# Editing a nanobody against holo-[acyl-carrier-protein] synthase

The target was holo-[acyl-carrier-protein] synthase from a Bacillota bacterium.

Target sequence: MIHAGGLGVTFGIGVDVVDLPRIAKVLERFPQRFPERILSPREMDYCQRGRNFLGALAGRFAAKEAVMKALGVGLGQGISWQDIEILNENTGRPVVYLHGGLKTMAAKLGVGTILISISHGEVCAVAQALALRSGVGEI

Starting nanobody, numbered sequentially along the chain: EVQLVESGGGLVQTGDSLRLSCAASGSVSSFYWSAWFRQAPGKQRELVARVDRFGNINYADFAKVRFTISRDTAKQTVYLQMSSLRPEDTAVYYCAVSDLVGDYWGQGTQVTVSS

Predicted complex (target, then binder):
Amino acid sequence: MIHAGGLGVTFGIGVDVVDLPRIAKVLERFPQRFPERILSPREMDYCQRGRNFLGALAGRFAAKEAVMKALGVGLGQGISWQDIEILNENTGRPVVYLHGGLKTMAAKLGVGTILISISHGEVCAVAQALALRSGVGEI
Amino acid sequence: EVQLVESGGGLVQTGDSLRLSCAASGSVSSFYWSAWFRQAPGKQRELVARVDRFGNINYADFAKVRFTISRDTAKQTVYLQMSSLRPEDTAVYYCAVSDLVGDYWGQGTQVTVSS
């Protein structure tokens, strides 16, 4: 019984895999429009400072996809890519911030913290999102 | 310029089936996500079904058993097969297609299910 043990802390989980060569083709054709669609200004700034813009962009794209899957939502429910913002702590750890209607929706669903992990190699980027319920009765 | 045109809506009776089609005019770089949404009078627009770039499909609970989304990428067309229709399925049905650079929406097709 999840009520008794707190094992019901998980709201949902999502994973996404992104093909880097495919993202690279889109980025080459739409070097401004594509990243501006996916990234907030702060995310754009972070990705541009690193040595691997393609990997950083693809990783954030995969992470936003994973977050949407973990919440059970998708595009066209008043949600844009920039309603999910991924910023890095000084340690390099990515942290998810929700905005706009998505933030309100997540709170109503009883979601508290969303944890993510992002990795990429030569051919793909992978991200996982774990959405945790807020404390018992906490929104 | 990409435009989506829905077709196949109409007036049907409870228990009937209906197939909605959504065709893209113009060149879509790829069908990254394809989806059907619906909006009943006085209600918020809600997802019916979505298919992602890997072919994974997500259905709303009301649609899981009775509706099937599919797509034909060669024809740039997305389908929604609806069966066992009920009056509560009455709504304007919207097609949406996303690629990595844009979202495209149709103008909607009315589905009305009578008792």

Every structure and binding effect described here was computed, not measured.

## Trial 1: D103→W

The D103→W variant was predicted to bind less tightly than the starting design. In CDR3, D103 had formed a salt bridge with target R37, which tryptophan could not replace. The variant could not be placed reliably, so the lost charge pair was only a likely cause.

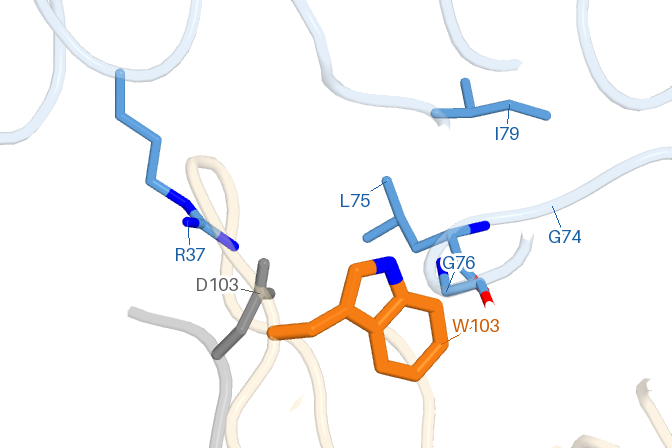
D103→W overlaid on the earlier pose near target R37 and L75, with the old side chain gray, the new orange and target residues blue. Here and below, any dashes link polar atoms that lie close in one sampled model; the text goes by what most predictions agree on, which may be fewer bonds.

## Trial 2: R50→K

For predicted binding, R50→K was neutral. This CDR2 arginine had grazed target V73, G74 and L75, whereas lysine brushed only G74. Binder W33 also lost contact with target E65 and M68, at no evident cost. The starting design remained the current lead.

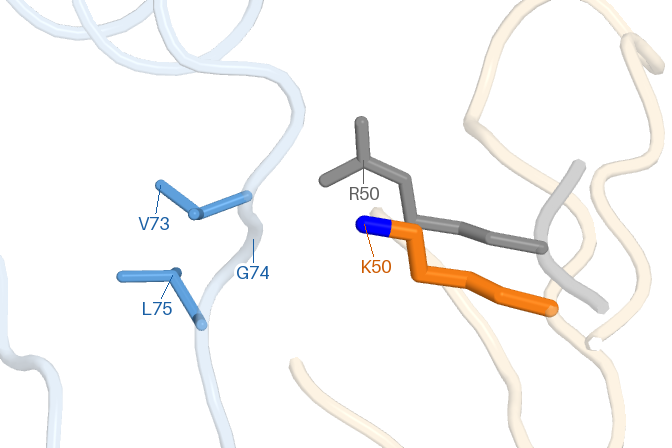
R50→K beside target V73, G74 and L75.

## Trial 3: S98→K

With S98→K, the binder was expected to track the current lead closely. The CDR3 serine had lightly touched target R37 and L75. Lysine rested against L75 but brought a positive charge near R37, so gain and penalty may have cancelled. It was not kept.

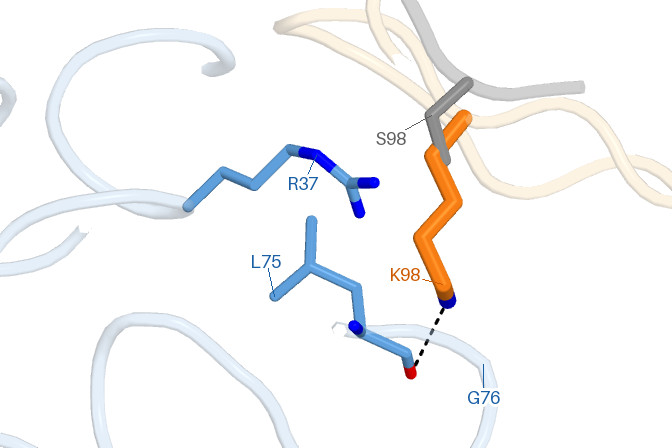
S98→K near target R37, L75 and G76.

## Trial 4: S98→P

Following S98→P, the target was predicted to be bound about as well as before. Proline made no consistent contact, and the binder shifted. Its Y32 traded target F61 for L75, D52 hydrogen-bonded to the target G74 backbone, and R53 paired with target E65, while W33 lost E65 and M68. The rearrangement brought no net advantage, and serine stayed.

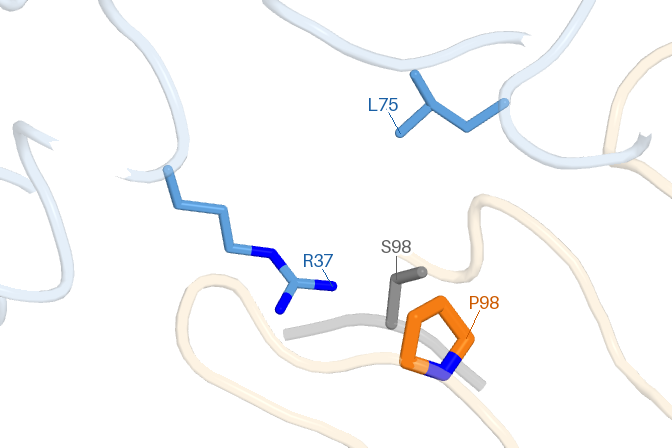
S98→P near target R37 and L75.

## Trial 5: S29→Y

The computed effect of S29→Y was favorable for binding. Serine at this CDR1 position had no lasting contact, but tyrosine reached target V26, plausibly covering exposed hydrophobic surface on that helix.

The pose also moved. Binder Y32 gained target L75, F54 gained K69, and R53 switched its salt bridge from D16 to E65, while W33 lost E65 and M68. Similar changes had accompanied the neutral S98→P, which pointed to the tyrosine's own contact as the useful part. This variant became the current lead.

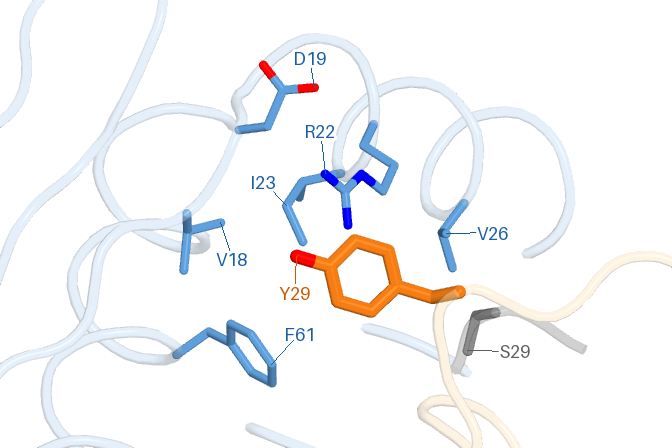
S29→Y near target R22, I23 and V26, with the old binder overlaid on the new pose.

## Trial 6: Y32→N, L100→I, D103→I

Relative to the current lead, Y32→N, L100→I and D103→I together were predicted to bind far worse. In CDR1, Y32 had hydrogen-bonded to target E65 and leaned on L75 and W81. In CDR3, L100 had lain against target F34 and F61, and D103 had paired with R37. No dependable pose emerged. Shrinking a ring, changing a side chain's branching and removing a charge could each have contributed, so the set was dropped.

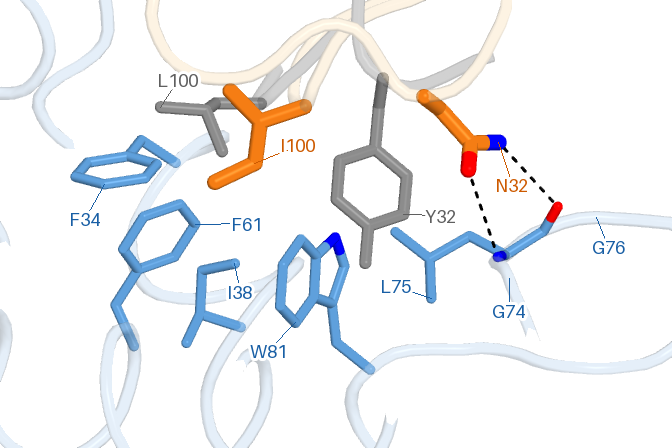
L100→I and Y32→N among target F34, F61, L75 and W81.

## Trial 7: V28→I, G102→P, D103→N

The variant carrying V28→I, G102→P and D103→N was predicted to bind much less tightly, and was discarded. V28 had no stable contact, but CDR3 held target R37 through the G102 backbone and the D103 carboxylate. Proline restricts the backbone and lacks an amide hydrogen, while asparagine is uncharged. Either could have disrupted that hold, though the pose was too uncertain to tell.

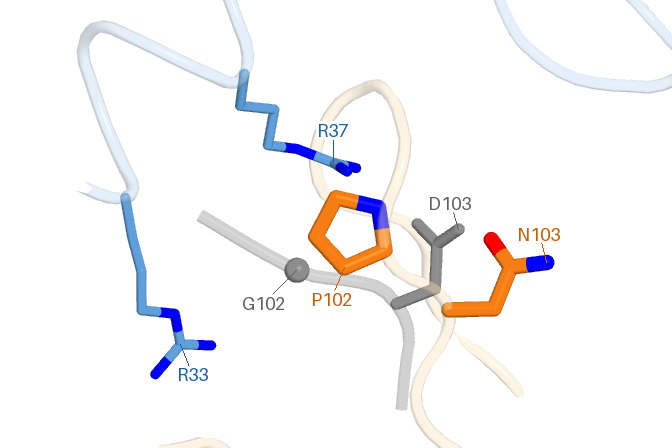
G102→P and D103→N overlaid on the earlier pose beside target R33 and R37.

## Trial 8: V101→A

For predicted binding, V101→A was strongly detrimental. This CDR3 valine had nestled against target F30 and F34, with its backbone hydrogen-bonded to R33. The alanine variant had no trustworthy pose. That removing just two methyl groups cost so much suggested that filling the space beside these aromatic rings anchored the loop. Valine was retained.

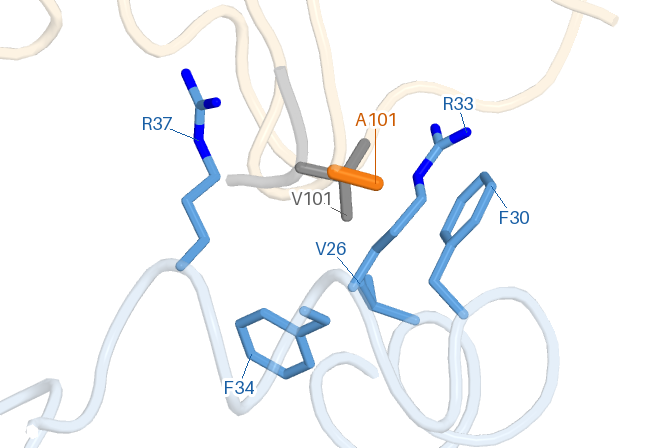
V101→A beside target F30, R33 and F34.

## Trial 9: S27→D, Y32→F, L100→Y

With S27→D, Y32→F and L100→Y included, the binder was expected to match the current lead. Position 27, previously free, now brushed target R29. F32 gave up the hydrogen bond to target E65 and sat against F61 and W81. Y100 kept leucine's contacts, added target I23 and V26, and hydrogen-bonded to R22. There was evidently room for a larger residue at 100, but the extra contacts yielded no overall gain, and the set was not adopted.

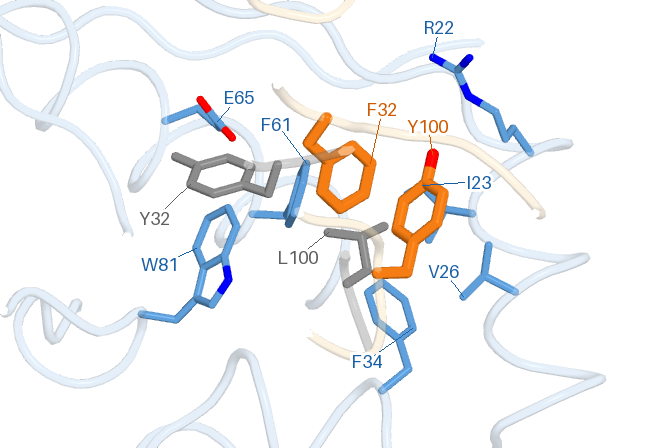
L100→Y and Y32→F among target R22, I23, V26, F34, F61 and W81.

## Trial 10: R53→S, G102→S, D103→H

Following R53→S, G102→S and D103→H, the target was predicted to be bound far more weakly. The edits removed the salt bridges from CDR2 R53 to target E65 and from D103 to target R37. They also added a side chain at 102, whose backbone had bonded to R37. With no reliable pose, these effects could not be separated, and the current lead stood.

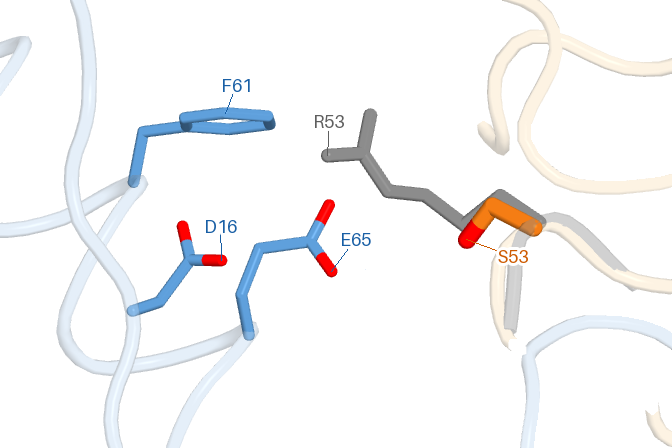
R53→S overlaid on the earlier pose near target D16, F61 and E65.

## Trial 11: Y32→F

The computed effect of Y32→F alone was neutral. Phenylalanine lost target E65, kept L75 and W81, and added F61. The tyrosine's hydrogen bond therefore seemed dispensable, with nonpolar contact serving equally well. The edit was not carried forward.

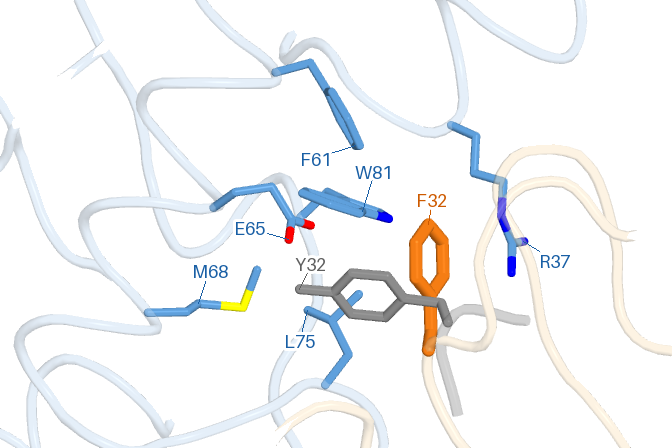
Y32→F among target F61, E65, L75 and W81.

## Trial 12: R50→L, V101→E, G102→K

Relative to the current lead, R50→L, V101→E and G102→K were predicted to bind much worse, and were set aside. R50 had only skimmed target L75 and Q77. The other edits put a carboxylate where valine had met target F30 and F34, and a positive charge where glycine had bonded to R37. Both looked chemically ill-suited, but no credible pose was available to confirm it.

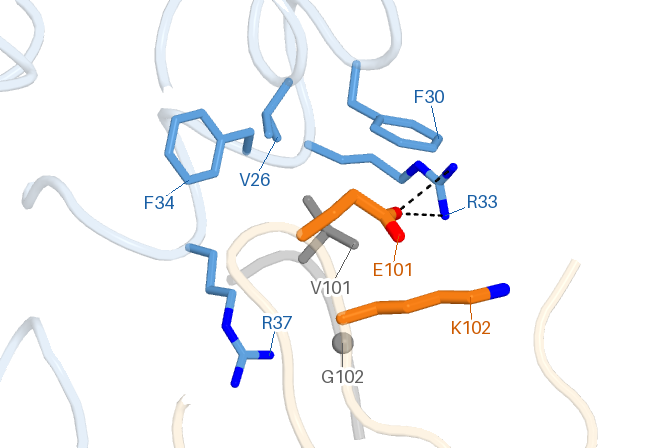
V101→E and G102→K near target F30, R33, F34 and R37.

## Trial 13: F54→D

The F54→D variant was predicted to bind more tightly. The CDR2 phenylalanine had rested against target K69, and aspartate turned that contact into a salt bridge, despite lying near the like-charged target D16. Binder R53 regained its pairing with D16, perhaps offsetting the repulsion, and L100 again reached target V26. This polar patch apparently preferred complementary charges to a ring. The variant became the current lead.

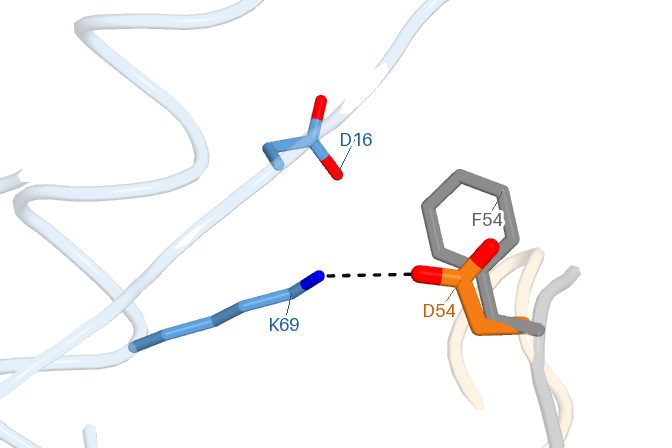
F54→D near target D16 and K69, with the old binder overlaid on the new pose.

## Trial 14: Y32→L, W33→M, L100→M

For predicted binding, Y32→L, W33→M and L100→M together were strongly beneficial. In the current lead, Y32 had merely grazed target F61, while its CDR1 neighbor W33 covered F61, E65, L75 and W81. Now L32 took over F61, L75 and W81, and M33 lay along L75 and G76. M100 kept target V26, F34, F61 and the backbone bond to R37, and extended to I23. Binder R50 gained target Q77, while R53 lost its salt bridge to E65.

Flexible aliphatic side chains may have fitted this hydrophobic surface more snugly, although no single edit could be credited. All three entered the current lead.

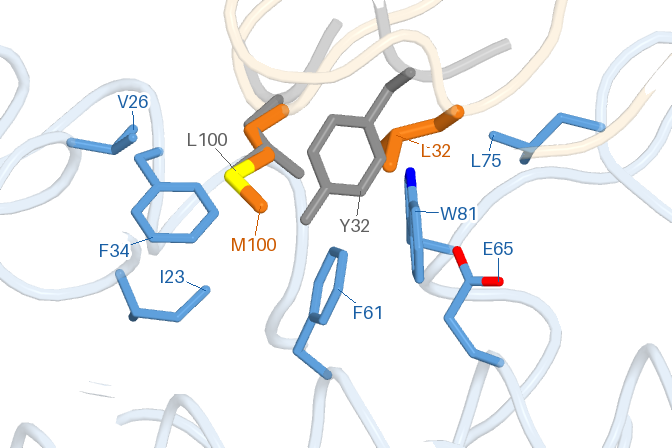
L100→M and Y32→L among target I23, V26, F34, F61, L75 and W81.

## Trial 15: D54→Y, V101→A, G102→D

With D54→Y, V101→A and G102→D, the binder was expected to fall far short of the current lead. Y54 exchanged the salt bridge to target K69 for simple contact, and hydrogen-bonded to D16 and the V17 backbone. D102 kept the backbone bond to target R37 and added a salt bridge to R33. A101, however, retained only target F30, losing R33 and F34. Given trial 8, alanine was a likely contributor, and the new polar contacts did not rescue the set, which was dropped.

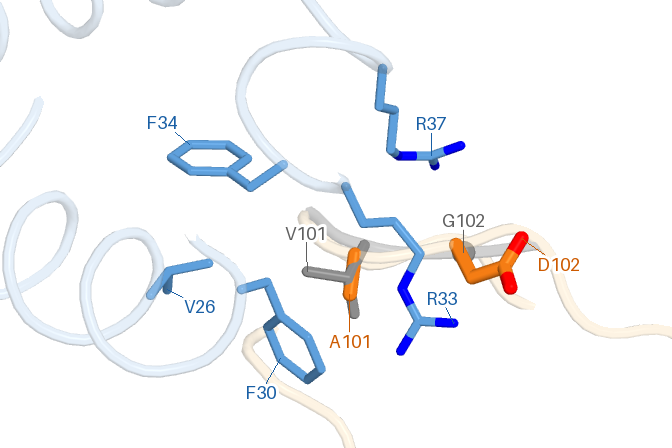
V101→A and G102→D near target F30, R33, F34 and R37.

## Trial 16: S30→G

Following S30→G, predicted binding was essentially unchanged. Serine and glycine both made only glancing contact with target R22, so this CDR1 side chain seemed to contribute little. Serine stayed.

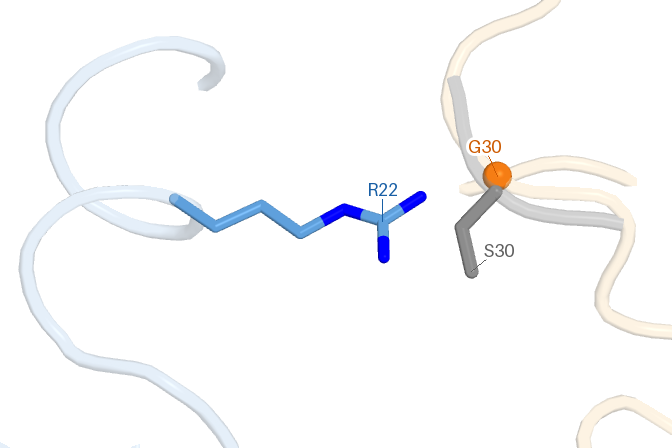
S30→G beside target R22.

## Trial 17: S98→N, V101→L, Y104→L

The computed effect of S98→N, V101→L and Y104→L, all in CDR3, was very unfavorable. N98 settled against target L75, and L104 lost tyrosine's faint touch on R33. L101 still met target F30 and F34 but lost R33, including the backbone hydrogen bond. Binder G102 also lost its bond to target R37, and M33 and framework F37 left G76. The longer leucine may have displaced the loop, but it was never tested alone. None of these edits was kept.

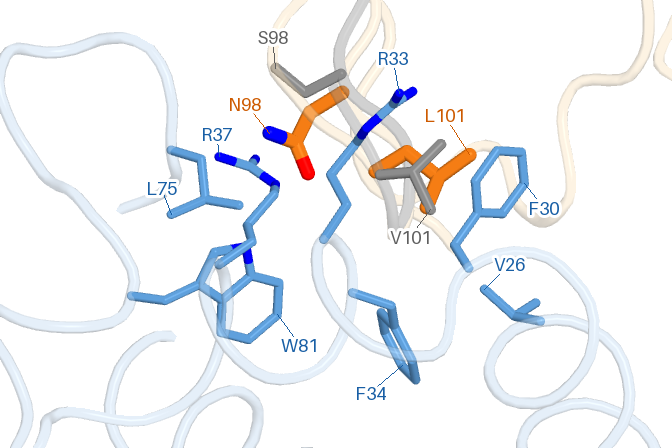
V101→L and S98→N near target F30, R33, F34, R37 and L75.

## Trial 18: D54→Q

Relative to the current lead, D54→Q was predicted to bind worse. Glutamine hydrogen-bonded to target D16 and K69, relieving the like-charge proximity but giving up the salt bridge. Binder M33 and F37 lost target G76, and R50 lost G74. As with phenylalanine, an uncharged residue seemed to serve K69 less well, so aspartate stayed.

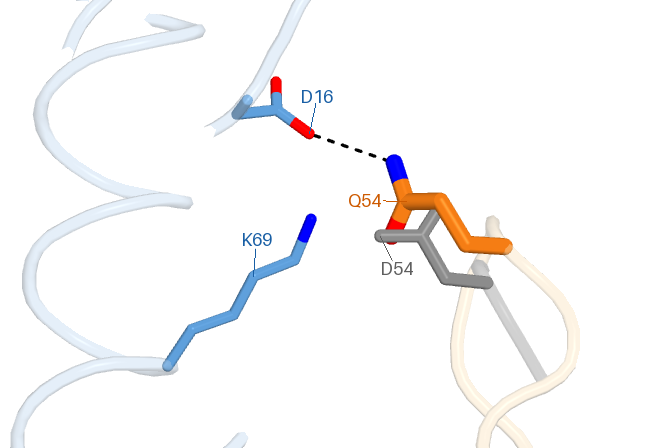
D54→Q near target D16 and K69.

## The final design

The best design came from trial 14. It carried S29→Y, Y32→L, W33→M, F54→D and L100→M, and was predicted to bind far better than the start. In its confidently modelled interface, Y29 lay against target F30 rather than V26, and framework E1 paired with target R33.

Final sequence: EVQLVESGGGLVQTGDSLRLSCAASGSVYSFLMSAWFRQAPGKQRELVARVDRDGNINYADFAKVRFTISRDTAKQTVYLQMSSLRPEDTAVYYCAVSDMVGDYWGQGTQVTVSS

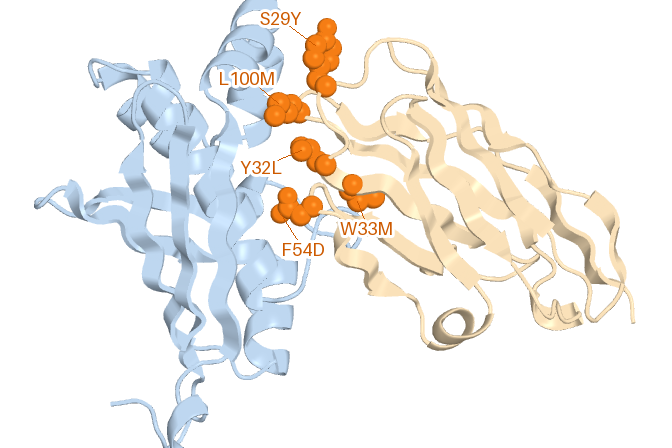
The whole final complex, with the target pale blue, the binder pale orange and side chains differing from the start as orange spheres.

## What this target wants from a binder

The predictions favored hydrophobic side chains closely fitted to the target's nonpolar surface. Binder V101 suited target F30 and F34, and a tyrosine at 29 added contact nearby. The best combination placed M100 against target I23, V26, F34 and F61, L32 against F61, L75 and W81, and M33 along L75 and G76.

They also favored specific polar partners. Target R37 was held by the backbone of binder residues 99, 100 and 102 and by an acid at 103. In CDR2, D54 paired with target K69, and R53 with D16.

The changes to avoid were shrinking V101 and removing the charge at 54 or 103. Every variant that replaced V101 or G102 fared much worse, though G102 was never edited alone. Single edits at 30, 50 and 98 made little predicted difference, and additional contacts did not by themselves guarantee a better design.